Student: Which surface of the target does this nanobody cover?

Tutor: A patch of helices and loops, with several acidic side chains, on a plant O-methyltransferase dimerisation domain-containing protein from Actinomycetes. All structures and binding outcomes here are computed, and none is measured.

Student: The target sequence is MSTATQTMEQHEIIWTLTNHVVVSRSVHVVAEFGVADHIDDEVVSVKQLASACAANPDALDRVLHLLAAHGIFERHADGYRHTEASRLLCTEHPRSMVPSPA

The starting nanobody, numbered sequentially along its chain, is QVQLVESVGGLVQPGDSLRLSCAASGPKRRVRYMAWFRQVPGKEREFVSHINRRGRANYADSVEGRFTISRDSAKRTVYLQMNTLAPEDTAAYYCAAARSLYRDLEEPEAYDSWGQGTLVTVSS

Backbone model:
């Protein structure tokens, strides 16, 4: 039995579980702050999104960057725009996955 | 198409509080952001505060901690609670609304609907 093979499989399991927690938390942050609702059909800068959401711009950028790696938002040099997946986080979307604002 | 109607302002003493309101009418989708600006005669309009539909707000440094913006979605009304008023807060206060995030919300140019303004005077 290869020790390297077993180590890689166990490491991969732990890494996968850790990544799921971080990605899930990132989706919750976006939903809580309503970030998706501030993006229409164009790229919006992190500075403008952070201001509109009253969120920390560096923290917001890290969240959006991670989500973009999973196809939730599309990263550009000057900000972010929607993907098909991130539109499901808009409260006005017919199949929205977030609750309406109070 | 969006119309904004501000409450009556007032004349108050330093240290007093005053609450302004602004009721919006017209298409709901055109109002994603609401804001308060103020203008002292001879100066440009100054950002005071803005609020989004989820109730999250930002403030100018000069009013943070003293002023609070809030909204009542059922009444389509935004409020500005002004505490610890000082003579420097004397100004015409304007309610504003915007749909899009193409400009910084601290800039007057971001807003396409404006109230007529209401005067707040804090005696010196």
């Amino acid at each position: 039995m290869s020790t390297a093979t077993q180590t890689m499989e166990q490491h991969e399991i732990i890494w996968t579980l850790t990544n799921h927690v971080v990605v899930s938390r990132s989706v919750h942050v976006v939903a809580e702050f309503g970030v998706a609702d501030h993006i229409d059909d164009e790229v919006v800068s992190v500075k403008q999104l952070a201001s509109a959401c009253a969120a920390n711009p560096d923290a917001l950028d890290r969240v959006l960057h991670l989500l973009a790696a999973h196809g939730i938002f599309e990263r550009h040099a000057d900000g972010y725009r929607h993907t098909e997946a991130s539109r499901l986080l808009c409260t006005e979307h017919p199949r929205s996955m977030v609750p309406s604002p109070a | 198409q969006v119309q904004l109607v501000e409450s009556v302002g007032g004349l108050v003493q330093p240290g007093d509080s005053l609450r302004l309101s602004c009721a919006a009418s017209g298409p709901k989708r055109r109002v994603r952001y609401m804001a308060w600006f103020r203008q002292v005669p001879g100066k440009e309009r100054e950002f005071v505060s803005h609020i989004n539909r989820r109730g999250r707000a930002n403030y100018a440094d000069s009013v943070e901690g003293r002023f609070t913006i809030s909204r009542d979605s059922a009444k389509r009304t935004v409020y500005l609670q002004m505490n610890t008023l000082a003579p420097e807060d004397t100004a015409a206060y304007y309610c504003a609304a915007a749909r899009s995030l193409y400009r910084d919300l601290e800039e007057p140019e971001a807003y396409d609907s404006w109230g007529q303004g209401t005067l707040v005077t804090v005696s010196s």

Round 1 is Y102R in the binder's CDR3, where the tyrosine's backbone hydrogen-bonds to the target's Q48. What happens?

Tutor: Predicted binding is improved, making this the working design. R102 only grazes Q48, and the binder's L101 loses its backbone bond to it, so the contacts don't explain the gain.

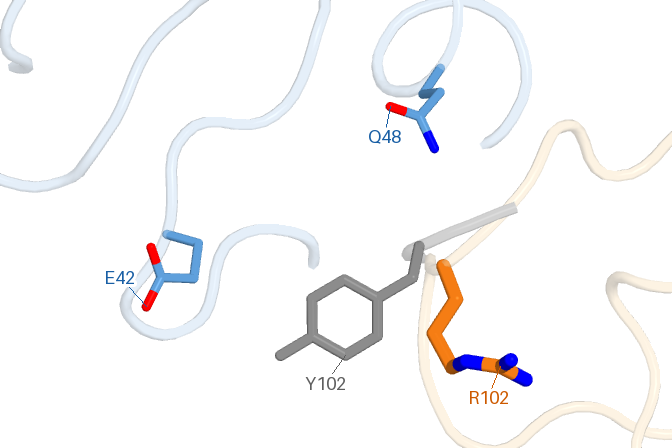
Y102R near the target's E42 and Q48, with the old side chain gray, the new one orange and target residues blue. Each close-up shows one of several predicted models, with close polar atoms joined by dashes; the text goes by what most predictions agree on, which may be fewer bonds.

Student: Round 2 is L101T. This CDR3 leucine packs against the target's V44, Q48, L49 and A52.

Tutor: Predicted affinity is far lower, so leucine stays. No reliable pose emerges. In these surroundings, the smaller, polar threonine may not replace the hydrophobic packing.

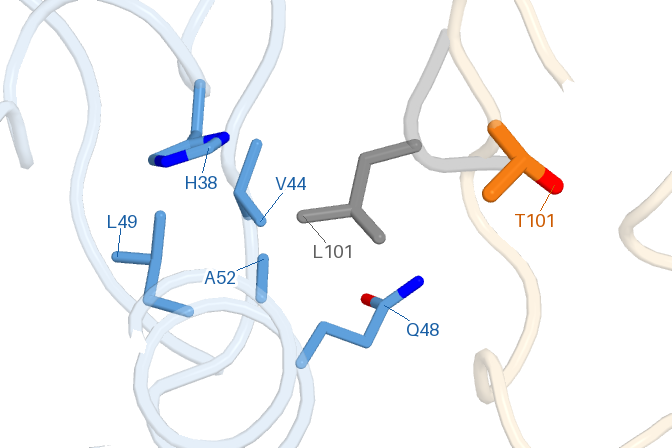
L101T overlaid on the earlier pose, with the target's H38, V44, Q48, L49 and A52.

Student: Round 3 is R32H in CDR1, where arginine forms a salt bridge with the target's D40.

Tutor: It is predicted to bind far worse and is dropped. Its placement is uncertain, but a short, mostly neutral histidine probably cannot keep that bridge.

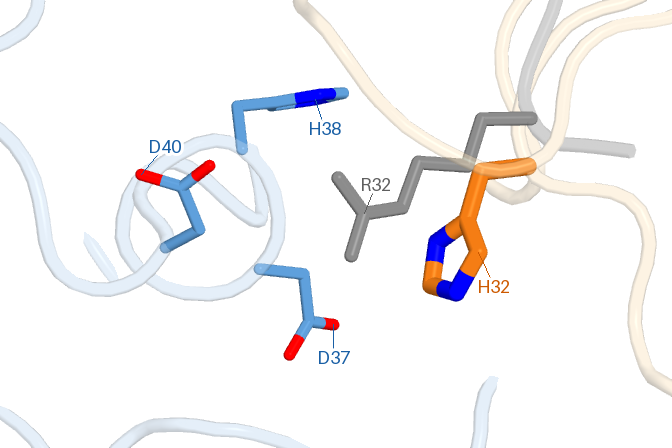
R32H beside the target's D37, H38 and D40.

Student: Round 4 tries L101M, at the leucine lying against the target's V44, Q48, L49 and A52.

Tutor: Predicted binding is reduced, with no dependable pose, and L101 remains. Methionine is also hydrophobic, so shape may matter here.

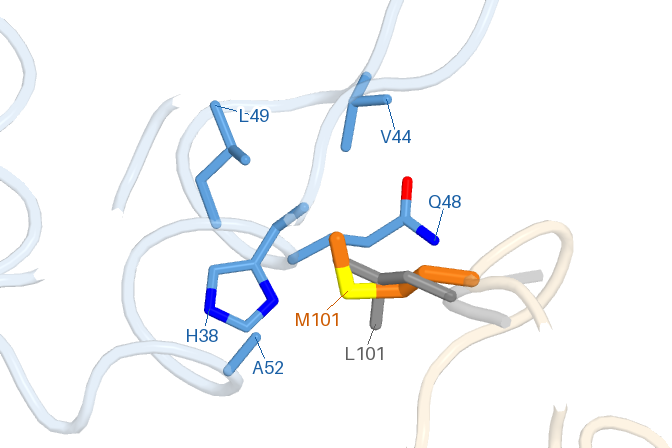
L101M with the target's H38, V44, Q48, L49 and A52.

Student: Round 5 is R103N in CDR3. The arginine just brushes the target's Q48.

Tutor: Predicted binding is essentially unchanged, and the working design keeps R103. Asparagine makes equally faint contact, suggesting neither side chain contributes much.

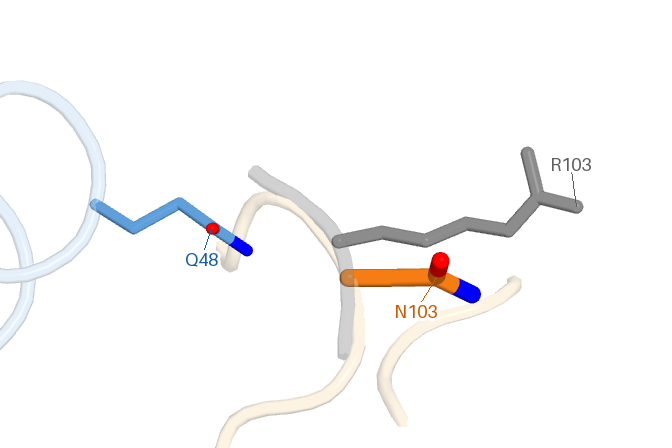
R103N near the target's Q48.

Student: Round 6 is N52G in CDR2. The asparagine hydrogen-bonds to the backbone of the target's A52.

Tutor: This is predicted to diminish binding sharply, so it is discarded. The pose is unresolved, but glycine has no side chain to make that bond and may loosen the loop.

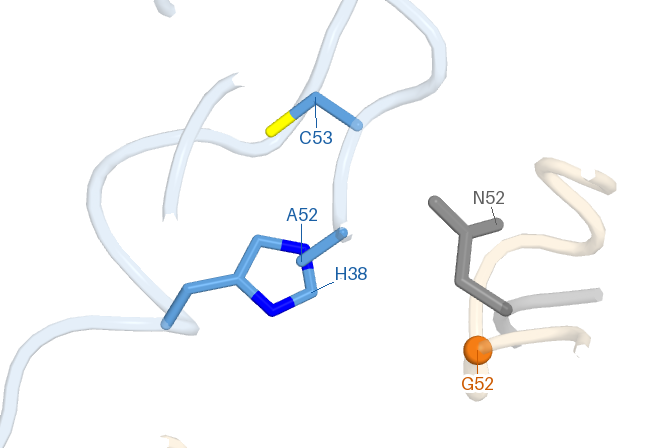
N52G with the target's H38, A52 and C53.

Student: Round 7 puts N52D at that same link to the target's A52 backbone.

Tutor: Predicted affinity is again far lower, without a trustworthy pose, and N52 stays. Aspartate is similar in size but charged and cannot donate a hydrogen bond, so the amide seems to matter.

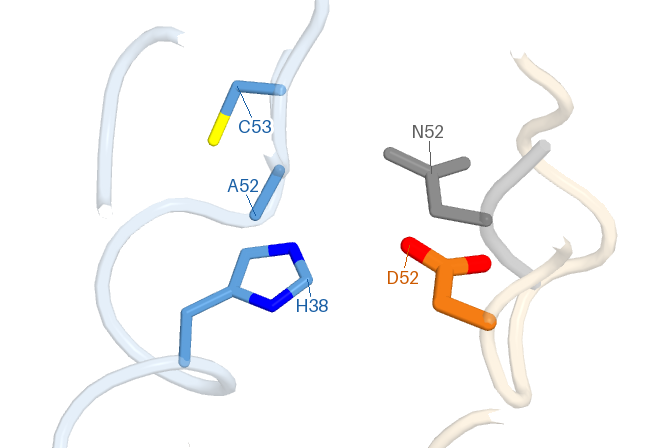
N52D with the target's H38, A52 and C53.

Student: Round 8 is R54G. This CDR2 arginine rests on the target's G34 and P101.

Tutor: The variant is predicted to bind much worse and is set aside. It cannot be placed confidently; losing the long side chain presumably removes that packing.

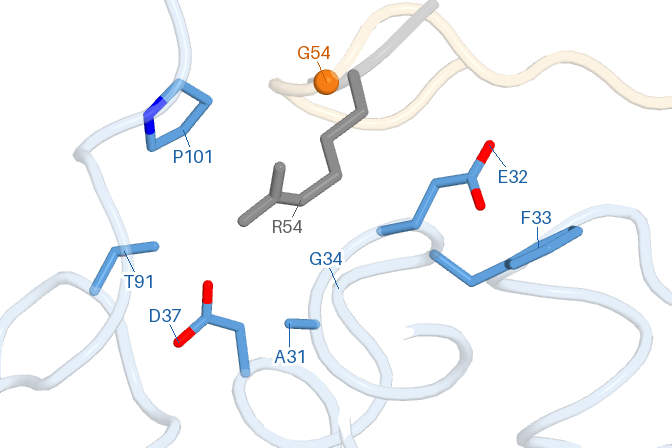
R54G near the target's F33, G34 and P101.

Student: Round 9 is S100R in CDR3, where serine hardly reaches the target's D40.

Tutor: That is predicted to boost binding, and it joins the working design. R100 forms a salt bridge with D40, probably helped by both length and positive charge.

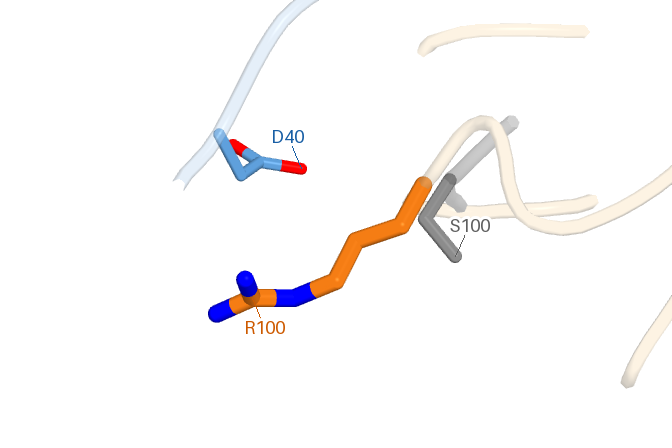
S100R beside the target's D40.

Student: Round 10 is R32K, at the CDR1 arginine paired with the target's D40.

Tutor: Predicted binding is reduced, so R32 is retained. Lysine hydrogen-bonds to the target's D37 backbone instead, and the binder's Y33 loses its packing on the target's A52. Charge alone apparently doesn't preserve this arrangement.

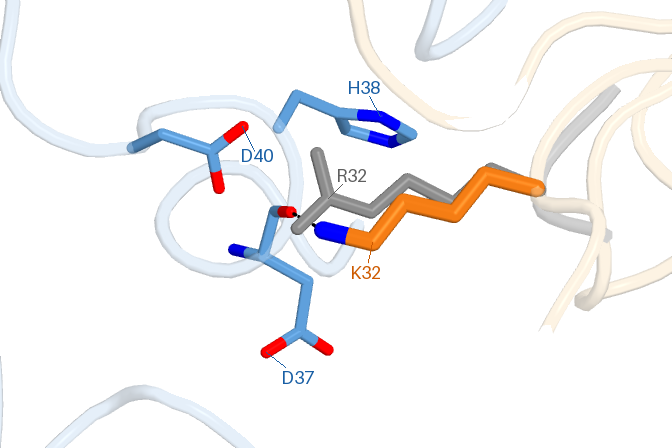
R32K with the target's D37, H38 and D40.

Student: Round 11 combines Y33L and L101T. In CDR1, Y33 hydrogen-bonds to the target's H38 and packs on H38 and A52. L101 sits against the target's V44, Q48, L49 and A52.

Tutor: Predicted affinity is higher, and both mutations are carried forward. L33 and T101 both pack on H38, while T101 hydrogen-bonds to it and, through its own backbone, to Q48. The binder's N52 gains bonds to the target's H38 and F33 backbone, and its R29 contacts the target's E92. Its H50 and D104 lose their links to the target's S51 and K47.

Threonine fared badly in round 2, so perhaps removing tyrosine lets it reach H38. However, R100 has also arrived since, and Y33L is never tested alone.

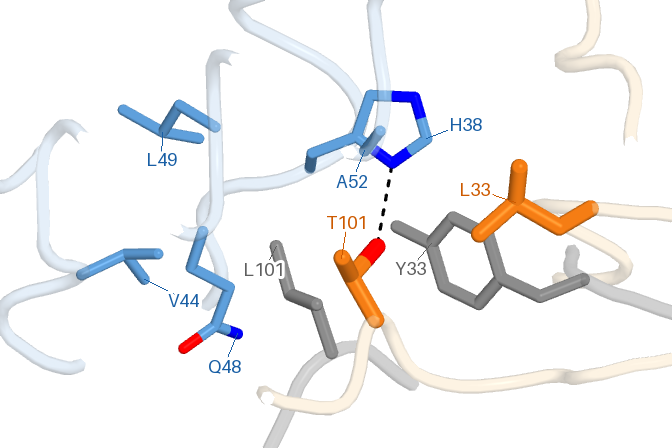
Y33L and L101T around the target's H38, Q48 and A52.

Student: Round 12 pairs R32K with R53L. R32 bridges to the target's D40, packs on D37 and bonds to its backbone. R53, in CDR2, packs and forms a salt bridge with the target's E92.

Tutor: The pair is predicted to bind better and enters the working design. K32 takes over the E92 bridge, while L53 only skims the target's D37, T91, E92 and P101. L33 gains packing on the target's A52, and T101's bond moves to the H38 backbone. The binder's R29 and R54 lose contact with E92 and E32, respectively. Removing R53 may free E92 for lysine, though neither mutation can be credited alone.

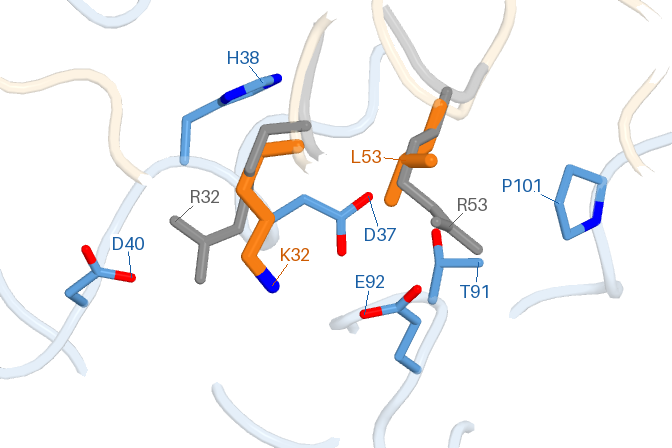
R32K and R53L with the target's D37, D40, T91, E92 and P101.

Student: Round 13 is N58D in CDR2. Asparagine bonds to the target's S51 backbone and packs on its A54.

Tutor: Predicted affinity is about level, so N58 stays. Aspartate loses the bond and scarcely meets A54. Meanwhile R54 regains the target's E32 and T101 its bond to the H38 side chain, which may compensate.

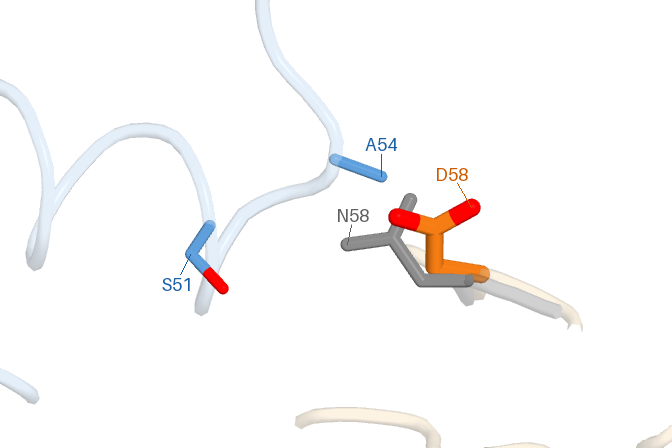
N58D near the target's S51 and A54.

Student: Round 14 combines N52V and R100L. N52 bonds to the target's H38 and the backbones of F33 and A52. R100 now only just touches the target's D40.

Tutor: Predicted binding is greatly reduced, with no credible pose, and neither is kept. Losing the amide fits the earlier results at 52, but removing R100's charge could contribute.

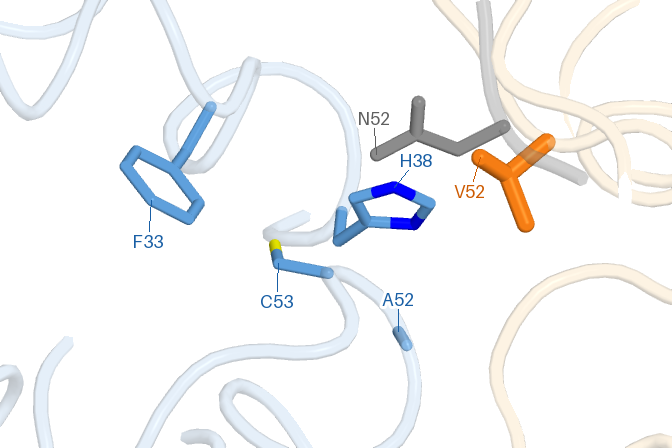
N52V with the target's F33, H38, A52 and C53.

Student: Round 15 is K32N with R54L. K32 bridges to the target's E92, while R54 packs on the target's F33 and G34 and bonds to its P99 backbone.

Tutor: Together they are predicted to diminish binding severely, so the working design stands. The pose is uncertain. Each removes a long, positive side chain, and either or both could be responsible.

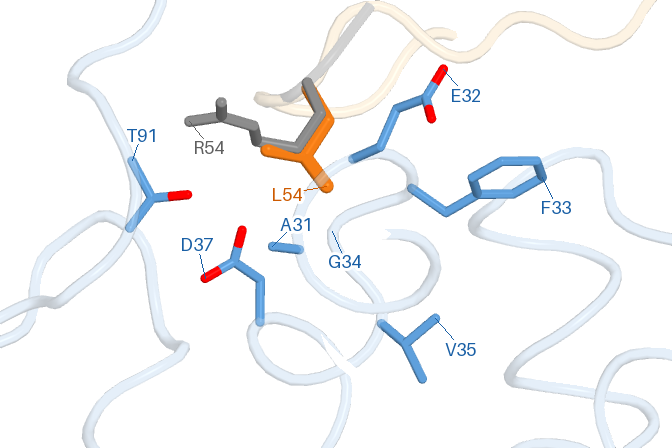
R54L overlaid on the earlier pose, near the target's E32, F33, G34 and T91.

Student: Round 16 is N58V, at the asparagine touching the target's S51 backbone and A54.

Tutor: Predicted binding is practically unchanged, and valine isn't adopted. It packs on A54 without the hydrogen bond, which again looks dispensable.

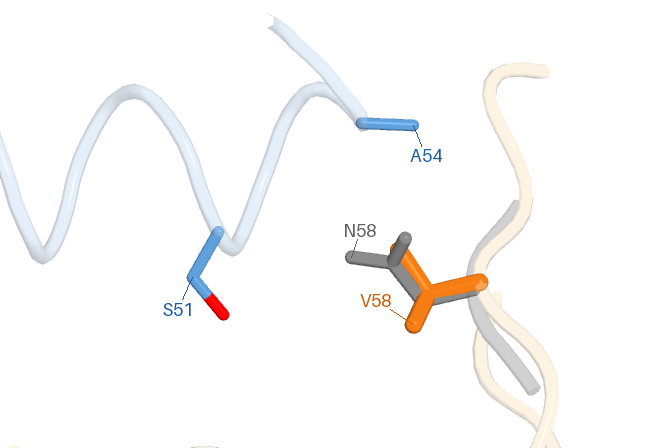
N58V near the target's S51 and A54.

Student: Round 17 is R103G. The arginine's backbone now hydrogen-bonds to the target's Q48.

Tutor: Predicted affinity is higher, and glycine is kept. The backbone bond survives, T101 bonds to H38's side chain rather than its backbone, and L33 leaves the target's A52. Glycine may ease the loop's bend, though the contacts don't clearly explain the gain.

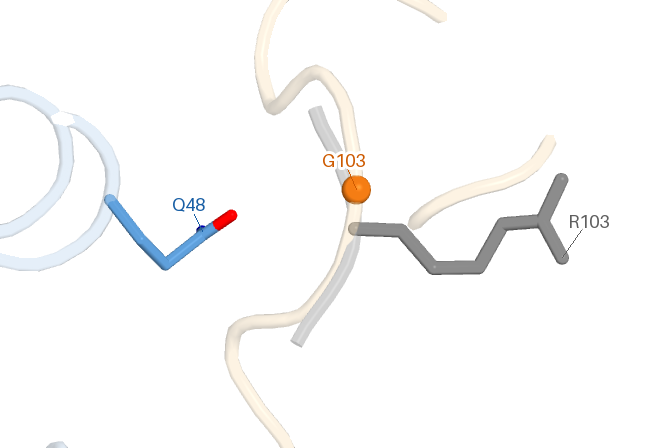
R103G near the target's Q48.

Student: Which design is best overall?

Tutor: This one, with R32K, Y33L, R53L, S100R, L101T, Y102R and R103G. It is predicted to bind far better than the start, with a confidently modelled interface.

Its sequence is QVQLVESVGGLVQPGDSLRLSCAASGPKRRVKLMAWFRQVPGKEREFVSHINLRGRANYADSVEGRFTISRDSAKRTVYLQMNTLAPEDTAAYYCAAARRTRGDLEEPEAYDSWGQGTLVTVSS

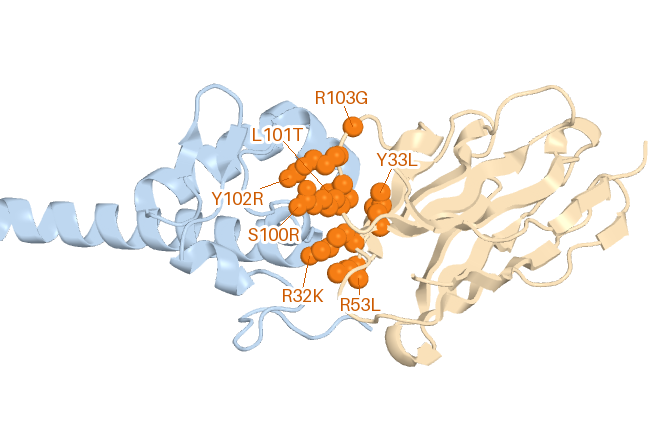
The final complex, with the target pale blue, the binder pale orange and side chains that differ from the start as orange spheres.

Student: So what does this target want from a binder?

Tutor: The predictions favor arginines at binder positions 100 and 102, both ultimately bridging to the target's D40, with R102 also reaching E42. They favor an amide at 52, bonding to the target's H38 and nearby backbone, and a long arginine at 54, lying over F33 and G34. Threonine at 101 suits H38 in the company of L33, while 103 needs only its backbone for Q48.

The binder's R56, L105 and framework S73 also contact the target, around C53, A52 and A102 respectively, but go untested. Position 58 is tolerant. The predictions argue against replacing N52, shortening R54, putting histidine at 32 or methionine at 101, and adopting K32 or T101 without their accompanying mutations.